# Fitting a nanobody to a bacterial retroviral-like aspartic protease

How can a binder grip a surface where acidic, basic and greasy side chains lie close together? This site on a bacterial retroviral-like aspartic protease mixes all three across strands, loops and a helix. A charge that suits one neighbour may repel the next, and buried polar groups need partners to replace water.

The target sequence is: MLVDGKEIQMGEIFERVRLVGSKGEVEVRALFDSGATYSFVRADVAEQVASVESLPEPMRFATANPNTPVEATKRIVCNFYIDGVRYSDEFLVLDETTEDLIIGAKTMQAWGIKLDLEREKVELTRRDYKLRLL

The starting nanobody is: QVQLQESGGGSVQPGGSLTLSCAASGYTSNLVYMGWFRQAPGKENEGVAAILLKLGKTTYADSVKGRFTISRDNAKDTVYLRMNSLKPEDTAIYYCASTTIYSRYAEDYLYWGQGTQVTVSS

Predicted structure:
């Protein structure tokens, strides 16, 4: 179904995320997808939150349908909050996706965010912010 | 603290047209999506059409594409569903609903109207 009102399927892991950038903030239901390397945001969401930057070169991604690869040419950088815990990352911008926000494996690994498939929940780990002086 | 009120339902012959309206009142500044769902007798609710209020971007179920058009007024307090080329299969109670977050999942539609009947029959 391409219309709003999609049903959450068993095994899919979502959390409400507050996405905060230089232009504003929105609350989004985000899909946590360990099968996605990068994190993605739909363009209409991105434009409400942060300055949209062009990538120095396009990035292409395989999908389940090999005849319909997906390309990103833009990104945003912003904070995202889950249950009040602050994180940050880049989000590649896609024009037309079914999800508003996808949190991928790179982001989850960087912040120690784990998926609990049995409970259909994310497990958050707070990490200290560090600066390594030379 | 948002109330949604549908209007415009009724009976028409196959091939006819109707326009539904949904007026929002209360704390409407936080609404993100507004849309239409329908429920035929003995069937589950299905999404029909939705509009992102801030940007006017629209989406439609495959079964109504090319026949139905969702729109909003300039103040974004009222949305409309123009239904053309109606079929008996479109017979249902139509509900207006809205979200307060960026989500198109059914569980995030927090506010619902009471519904308006659309009947398409000879």
């Amino acid at each position: 179904m391409l219309v709003d009102g999609k049903e959450i399927q068993m095994g899919e892991i979502f959390e409400r995320v507050r996405l905060v950038g230089s232009k504003g903030e929105v609350e989004v239901r985000a899909l946590f997808d360990s099968g996605a390397t990068y994190s993605f945001v739909r363009a209409d969401v991105a434009e409400q939150v942060a300055s949209v930057e062009s990538l120095p070169e396009p990035m292409r991604f395989a999908t389940a349908n090999p005849n319909t690869p997906v390309e990103a040419t833009k990104r945003i950088v912003c904070n995202f909050y889950i249950d009040g815990v602050r994180y940050s990352d880049e989000f590649l911008v896609l024009d037309e996706t079914t999800e508003d926000l996808i949190i991928g494996a790179k982001t989850m690994q960087a912040w120690g965010i784990k998926l609990d498939l049995e409970r259909e929940k994310v497990e958050l780990t707070r990490r200290d912010y560090k600066l390594r002086l030379l | 603290q948002v109330q949604l009120q549908e209007s415009g339902g009724g009976s028409v012959q196959p091939g006819g047209s109707l326009t539904l309206s949904c007026a929002a009142s209360g704390y409407t500044s936080n609404l993100v999506y507004m849309g239409w769902f329908r429920q035929a007798p003995g069937k589950e609710n299905e999404g029909v059409a939705a509009i992102l209020l801030k940007l006017g971007k629209t989406t439609y179920a495959d079964s109504v594409k090319g026949r139905f058009t969702i729109s909003r007024d300039n103040a974004k307090d009222t949305v409309y569903l123009r239904m053309n080329s109606l079929k008996p299969e479109d017979t249902a109670i139509y509900y207006c609903a809205s979200t307060t977050i960026y989500s198109r999942y059914a569980e995030d539609y927090l506010y619902w109207g009471q519904g308006t009947q659309v009947t398409v029959s000879s």

Numbering is sequential along each chain and follows no antibody scheme. All structures and binding changes here are computational predictions, not experimental observations. Mutations are always in the binder, and the first running best is the starting design.

## Variant 1

Q: What does Y33H+Y105R do?

A: It ranks worse, so the start stays. The pose shifts, and H33 loses the hydrogen bond to target R42. Y105 packs against target K6, I8, F14 and R29 and hydrogen-bonds to E99. Arginine keeps only the R29 packing, and its new salt bridge to target D100 comes with possible repulsion from R29 and R42.

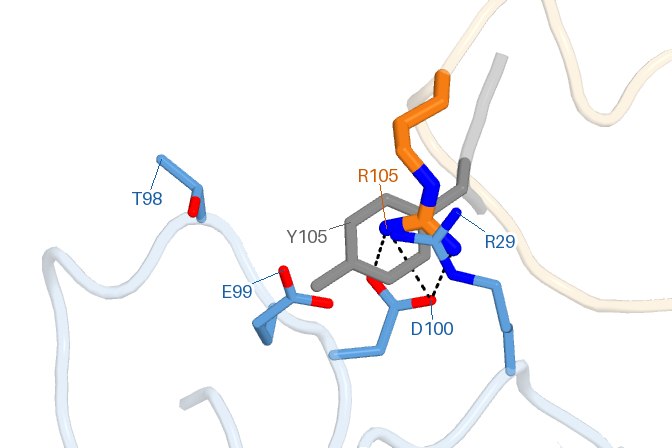
Y105R near target R29, E99 and D100, with the old binder overlaid on the new pose (old side chain gray, new orange, target blue). Dashes in these pictures mark polar contacts in a single prediction; the discussion ignores those that don't recur across predictions.

## Variant 2

Q: How does K54R+S103F+Y105T fare?

A: It is far less likely to bind, by the model, with no reliable pose. Threonine probably cannot cover the surface that Y105 does. However, the K54 hydrogen bond to target Q48 is also at stake, and position 103 becomes much bulkier.

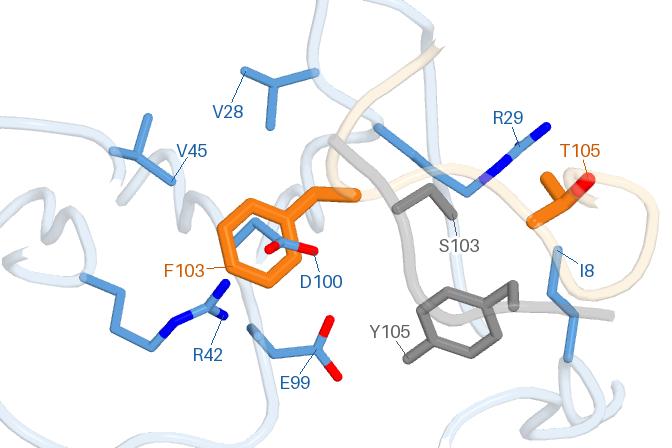
Y105T and S103F on the earlier pose, near target I8, R29 and D100.

## Variant 3

Q: What follows from L55I+S103D+R104G?

A: Predicted binding is greatly reduced, and placement is uncertain. Glycine removes the side chain that pairs with target D4, while D103 brings negative charge to a position grazing target D100. Either could hurt, and L55I is not tested separately.

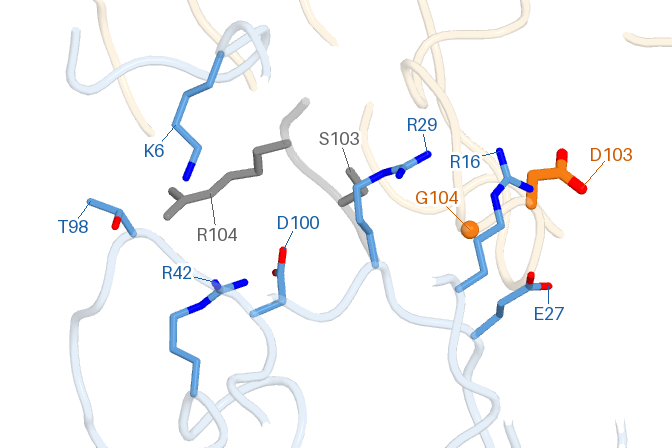
R104G and S103D on the earlier pose, near target K6, R29 and D100.

## Variant 4

Q: What is the effect of Y105K+A106G?

A: The variant ranks far worse and has no dependable pose. Lysine replaces a ring with a positive charge near target K6 and R29. Glycine may also loosen the backbone where A106 hydrogen-bonds to target K6.

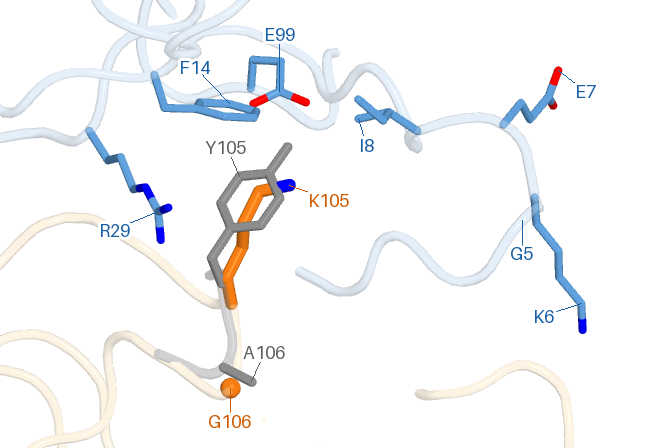
Y105K and A106G near target G5, K6, I8 and F14.

## Variant 5

Q: And S29F+Y105K+A106E?

A: Predicted affinity decreases sharply, with no trustworthy pose. Binder S29 has no steady target contact to lose. Y105K is shared with variant 4, which casts suspicion on it, although both variants also alter position 106.

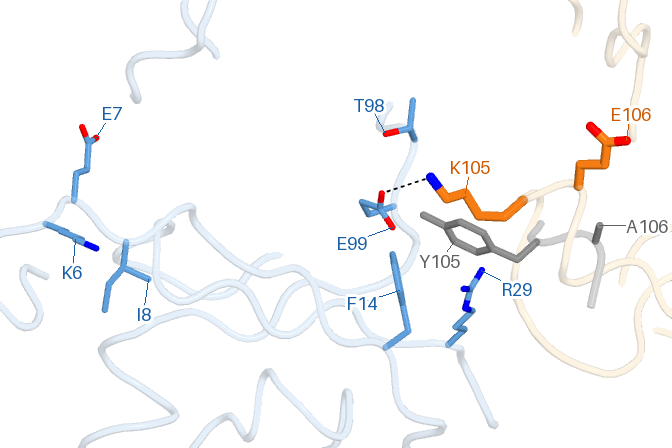
Y105K and A106E near target K6, E7, I8 and F14.

## Variant 6

Q: What happens with Y102I+A106L+E107Q?

A: Predicted binding is improved, and this becomes the running best. I102 retains the packing on target V26, V28 and V45 and the backbone hydrogen bonds to E27 and R29, adding contact with D100. Isoleucine favors extended backbones and may suit this strand-like pairing.

L106 keeps alanine's contacts with target G5 and K6. Q107 still packs on target I8 but gives up the salt bridge to R29, and binder K54 loses its hydrogen bond. No single mutation can take the credit.

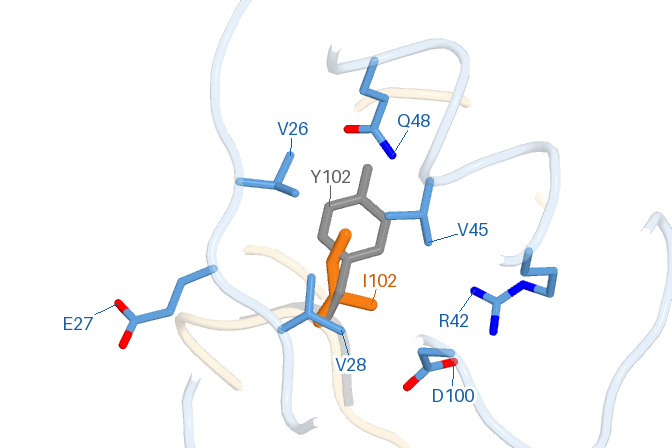
Y102I near target V26, E27, V28, V45 and D100.

## Variant 7

Q: How does Y105R+L106V compare with the running best?

A: It is predicted to bind far more weakly, and the model cannot place it reliably. As in variant 1, arginine displaces a ring that lies against target I8 and F14, plausibly a poor place for a charge. L106V may also contribute.

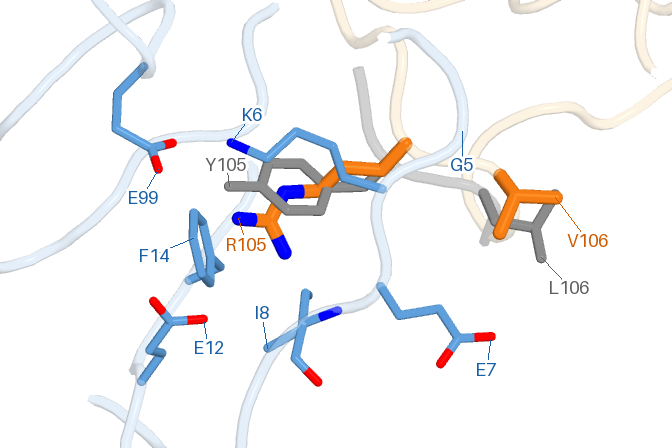
Y105R and L106V on the earlier pose, near target K6, I8 and F14.

## Variant 8

Q: What does L52R+Y109N do?

A: It ranks far worse, without a credible pose. L52 only grazes target D44 and Q48, and Y109 makes no steady contact, so lost contacts explain little. The mutations may disturb the binder's own loops.

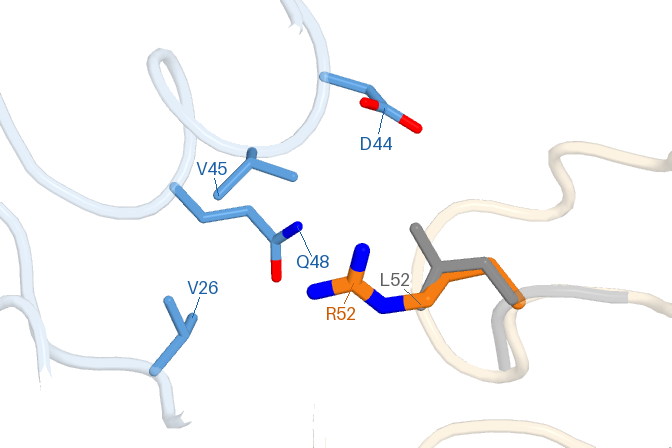
L52R on the earlier pose, near target D44, V45 and Q48.

## Variant 9

Q: What comes of T58P+L110N?

A: Predicted affinity increases, and both mutations join the running best. Neither position touches the target steadily, before or after. Elsewhere, binder L52 gains packing on target D44 while I102 loses target V45. Proline might stiffen CDR2, but the contacts do not explain the gain.

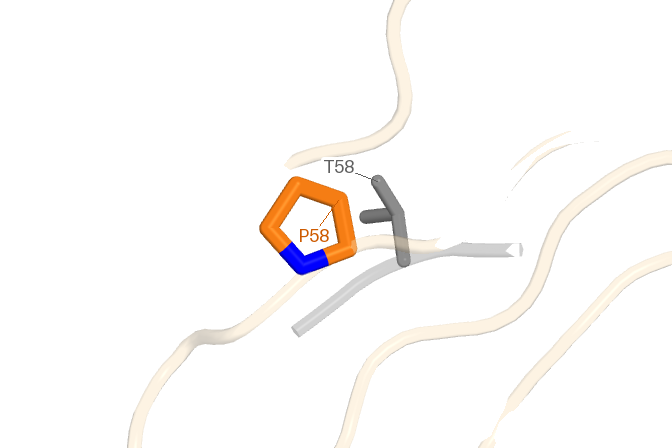
T58P, with no target residue close enough to be drawn.

## Variant 10

Q: How does I101Y+I102V+Y105F fare?

A: Predicted binding is strongly reduced, leaving no reliable pose. Phenylalanine lacks the hydroxyl that Y105 offers target E99. Valine shortens the side chain against target V26 and V28, and tyrosine adds bulk beside R16 and E27. These effects cannot be separated.

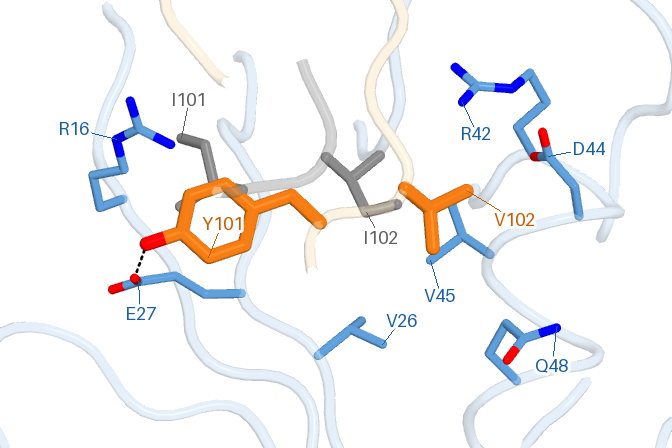
I102V and I101Y near target R16, V26 and E27.

## Variant 11

Q: What about S103N+Y109I?

A: It is much less likely to bind, by the model, and its placement is unresolved. S103 only brushes target R29 and D100, and Y109 has no steady contact. Both might support the shape of CDR3, but the contacts offer no clear cause.

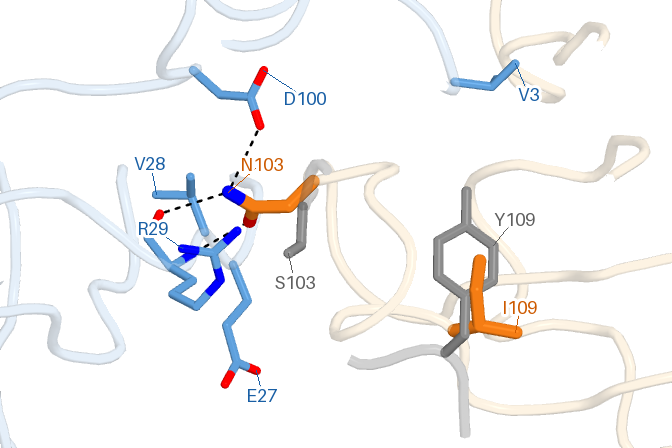
S103N and Y109I near target V28, R29 and D100.

## Variant 12

Q: What is the result of T100N+I101F+L106V?

A: It ranks worse. Binder N100 gains a hydrogen bond to target R16, F101 adds packing on target V28, and V106 keeps leucine's contacts, while binder T59 loses target L2. Added contacts evidently need not improve a prediction.

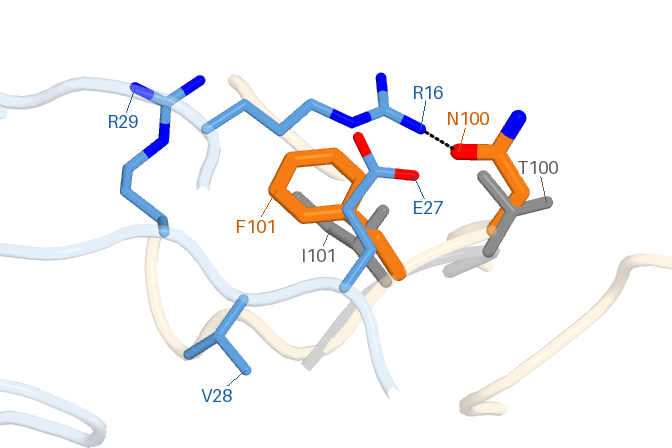
I101F and T100N near target R16, E27, V28 and R29.

## Variant 13

Q: What follows from T59Y+I102L+S103G?

A: Predicted affinity decreases steeply, and no convincing pose emerges. Leucine branches differently from isoleucine and glycine adds flexibility, so the backbone pairing with target E27 and R29 may suffer. Tyrosine also replaces a small side chain resting on target L2.

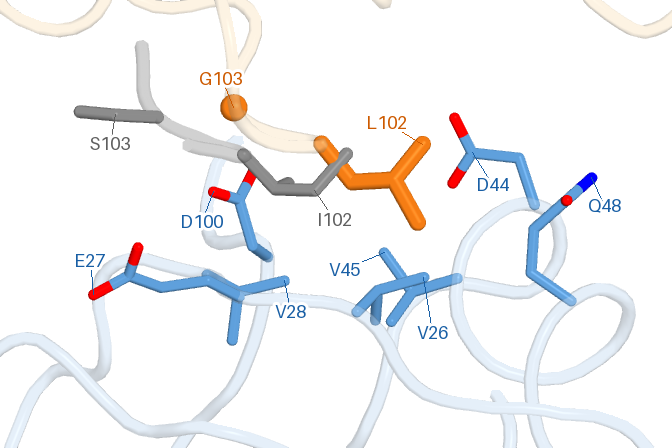
I102L and S103G near target V26, V28 and D100.

## Variant 14

Q: What does I101V+I102S do?

A: It is predicted to bind far more weakly. S102 keeps the backbone pairing and hydrogen-bonds to target D100, but loses packing on V26. V101 no longer reaches target R29, and binder R104 loses its backbone bond to target K6. New polar contacts, including some to target D44, apparently do not compensate.

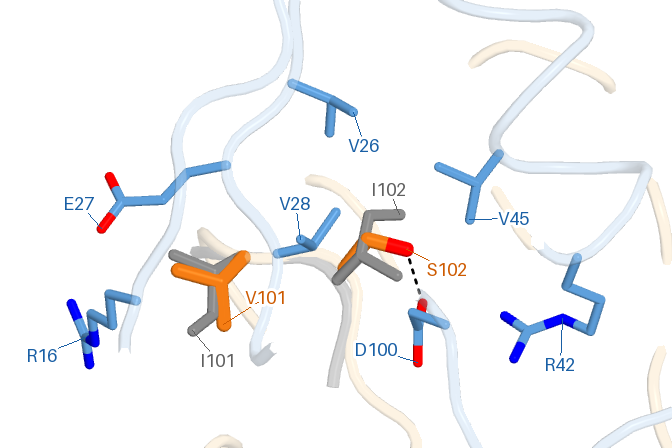
I102S and I101V near target R16, V26, V28 and D100.

## Variant 15

Q: How does I101M+I102Y compare?

A: Predicted binding is reduced. M101 adds target V28, and the restored tyrosine reaches target V45 and hydrogen-bonds to Q48. Binder R104 gains salt bridges to target D4 and E99 but loses its backbone bond to K6. The result fits a preference for isoleucine at 102 without isolating it.

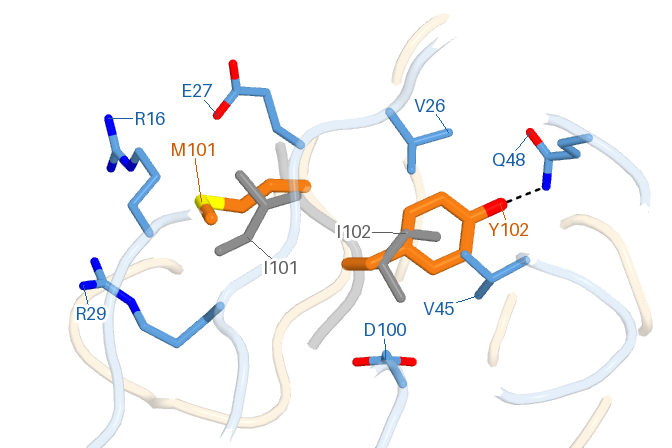
I102Y and I101M near target R16, V26, V45 and Q48.

## Variant 16

Q: What is the effect of K57H+R104K+L106F?

A: The variant ranks worse. H57 loses the salt bridge to target D44. In the running best, R104 hydrogen-bonds with target K6, T97, T98 and D100, whereas lysine keeps only the T98 bond. F106 preserves leucine's contacts, so the polar losses are the likelier cause.

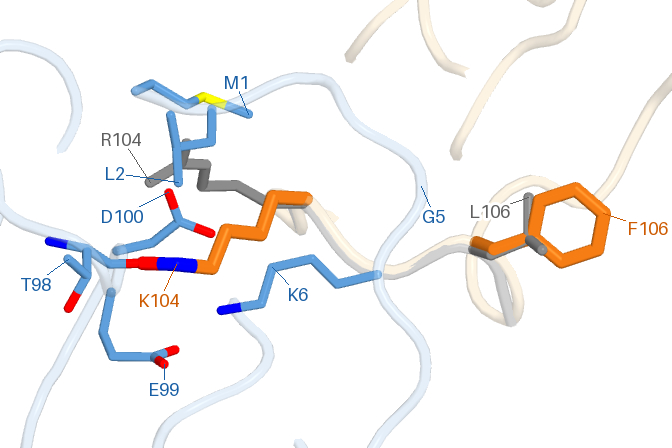
R104K and L106F near target L2, G5, K6 and T98.

## Variant 17

Q: What happens with K54P+L106R?

A: Predicted affinity decreases. R106 retains the contacts with target G5 and K6 and adds a salt bridge to E7. P54 largely loses lysine's packing on target Q48 and may distort CDR2, perhaps outweighing the new charge pair.

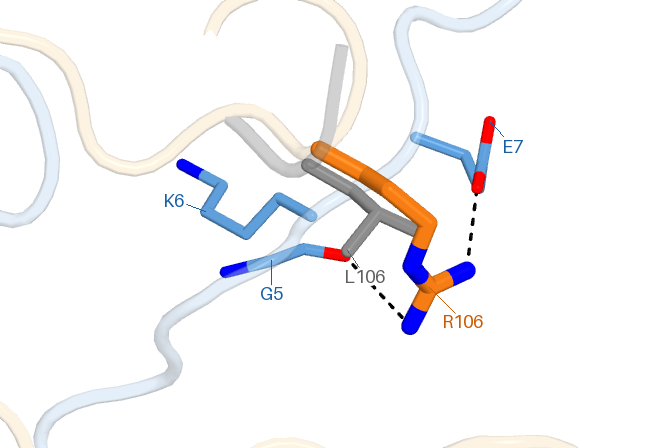
L106R near target G5, K6 and E7.

## Variant 18

Q: What comes of L55F+Y109F?

A: It ranks far worse. F55 loses leucine's packing on target D44 and Q48, and binder L52 loses D44 too, suggesting a poorer fit against the helix. Position 109 still makes no steady contact, though an indirect effect is possible.

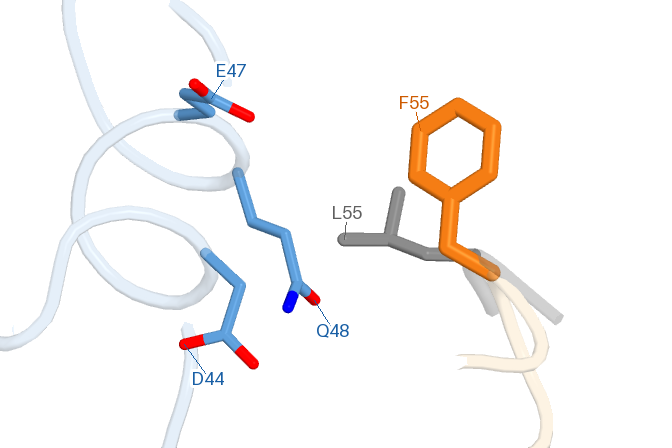
L55F near target D44, E47 and Q48.

## What this target wants from a binder

The overall best is variant 9, carrying T58P+Y102I+A106L+E107Q+L110N. It ranks far better than the start, and its predicted interface is moderately confident.

Its sequence is: QVQLQESGGGSVQPGGSLTLSCAASGYTSNLVYMGWFRQAPGKENEGVAAILLKLGKPTYADSVKGRFTISRDNAKDTVYLRMNSLKPEDTAIYYCASTTIISRYLQDYNYWGQGTQVTVSS

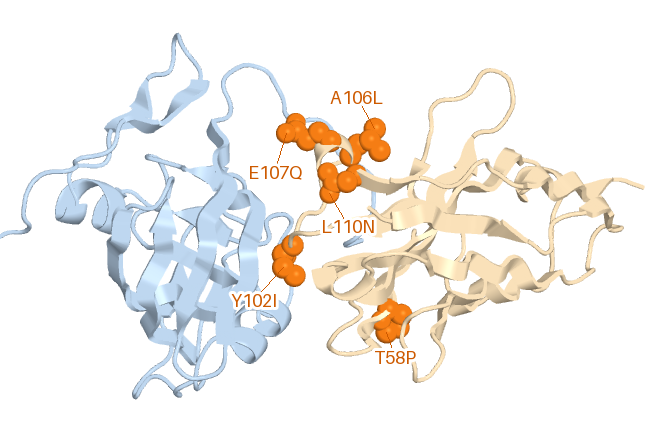
The whole final complex, with the target pale blue, the binder pale orange and side chains that differ from the start as orange spheres.

Every variant combines mutations, so preferences at single positions remain inferences.

In CDR3, the predictions favor isoleucines at 101 and 102, lying along target V26 to R29 with backbone pairing from 102. They favor a small serine at 103 and an arginine at 104 that hydrogen-bonds to the target backbone at T97 and T98. Tyrosine at 105 supplies a ring for target I8 and F14 and a hydroxyl for E99. Position 106 bonds to target K6 through its backbone with several different side chains, and the best design uses leucine. D108 pairs with target R29.

In CDR2, the predictions favor L52, K54 and L55 packed against the helix at target D44 and Q48, with a positive K57 for D44. Binder Y33 adds a hydrogen bond to target R42, while F37 and T59 rest on target G5 and L2.

The predictions argue against charged or small residues at 105, shrinking 101 and 102 together, and trading close packing for extra polar contacts. Replacing S103 or Y109 also calls for caution: despite their minimal contact with the target, every variant that changes either ranks far worse.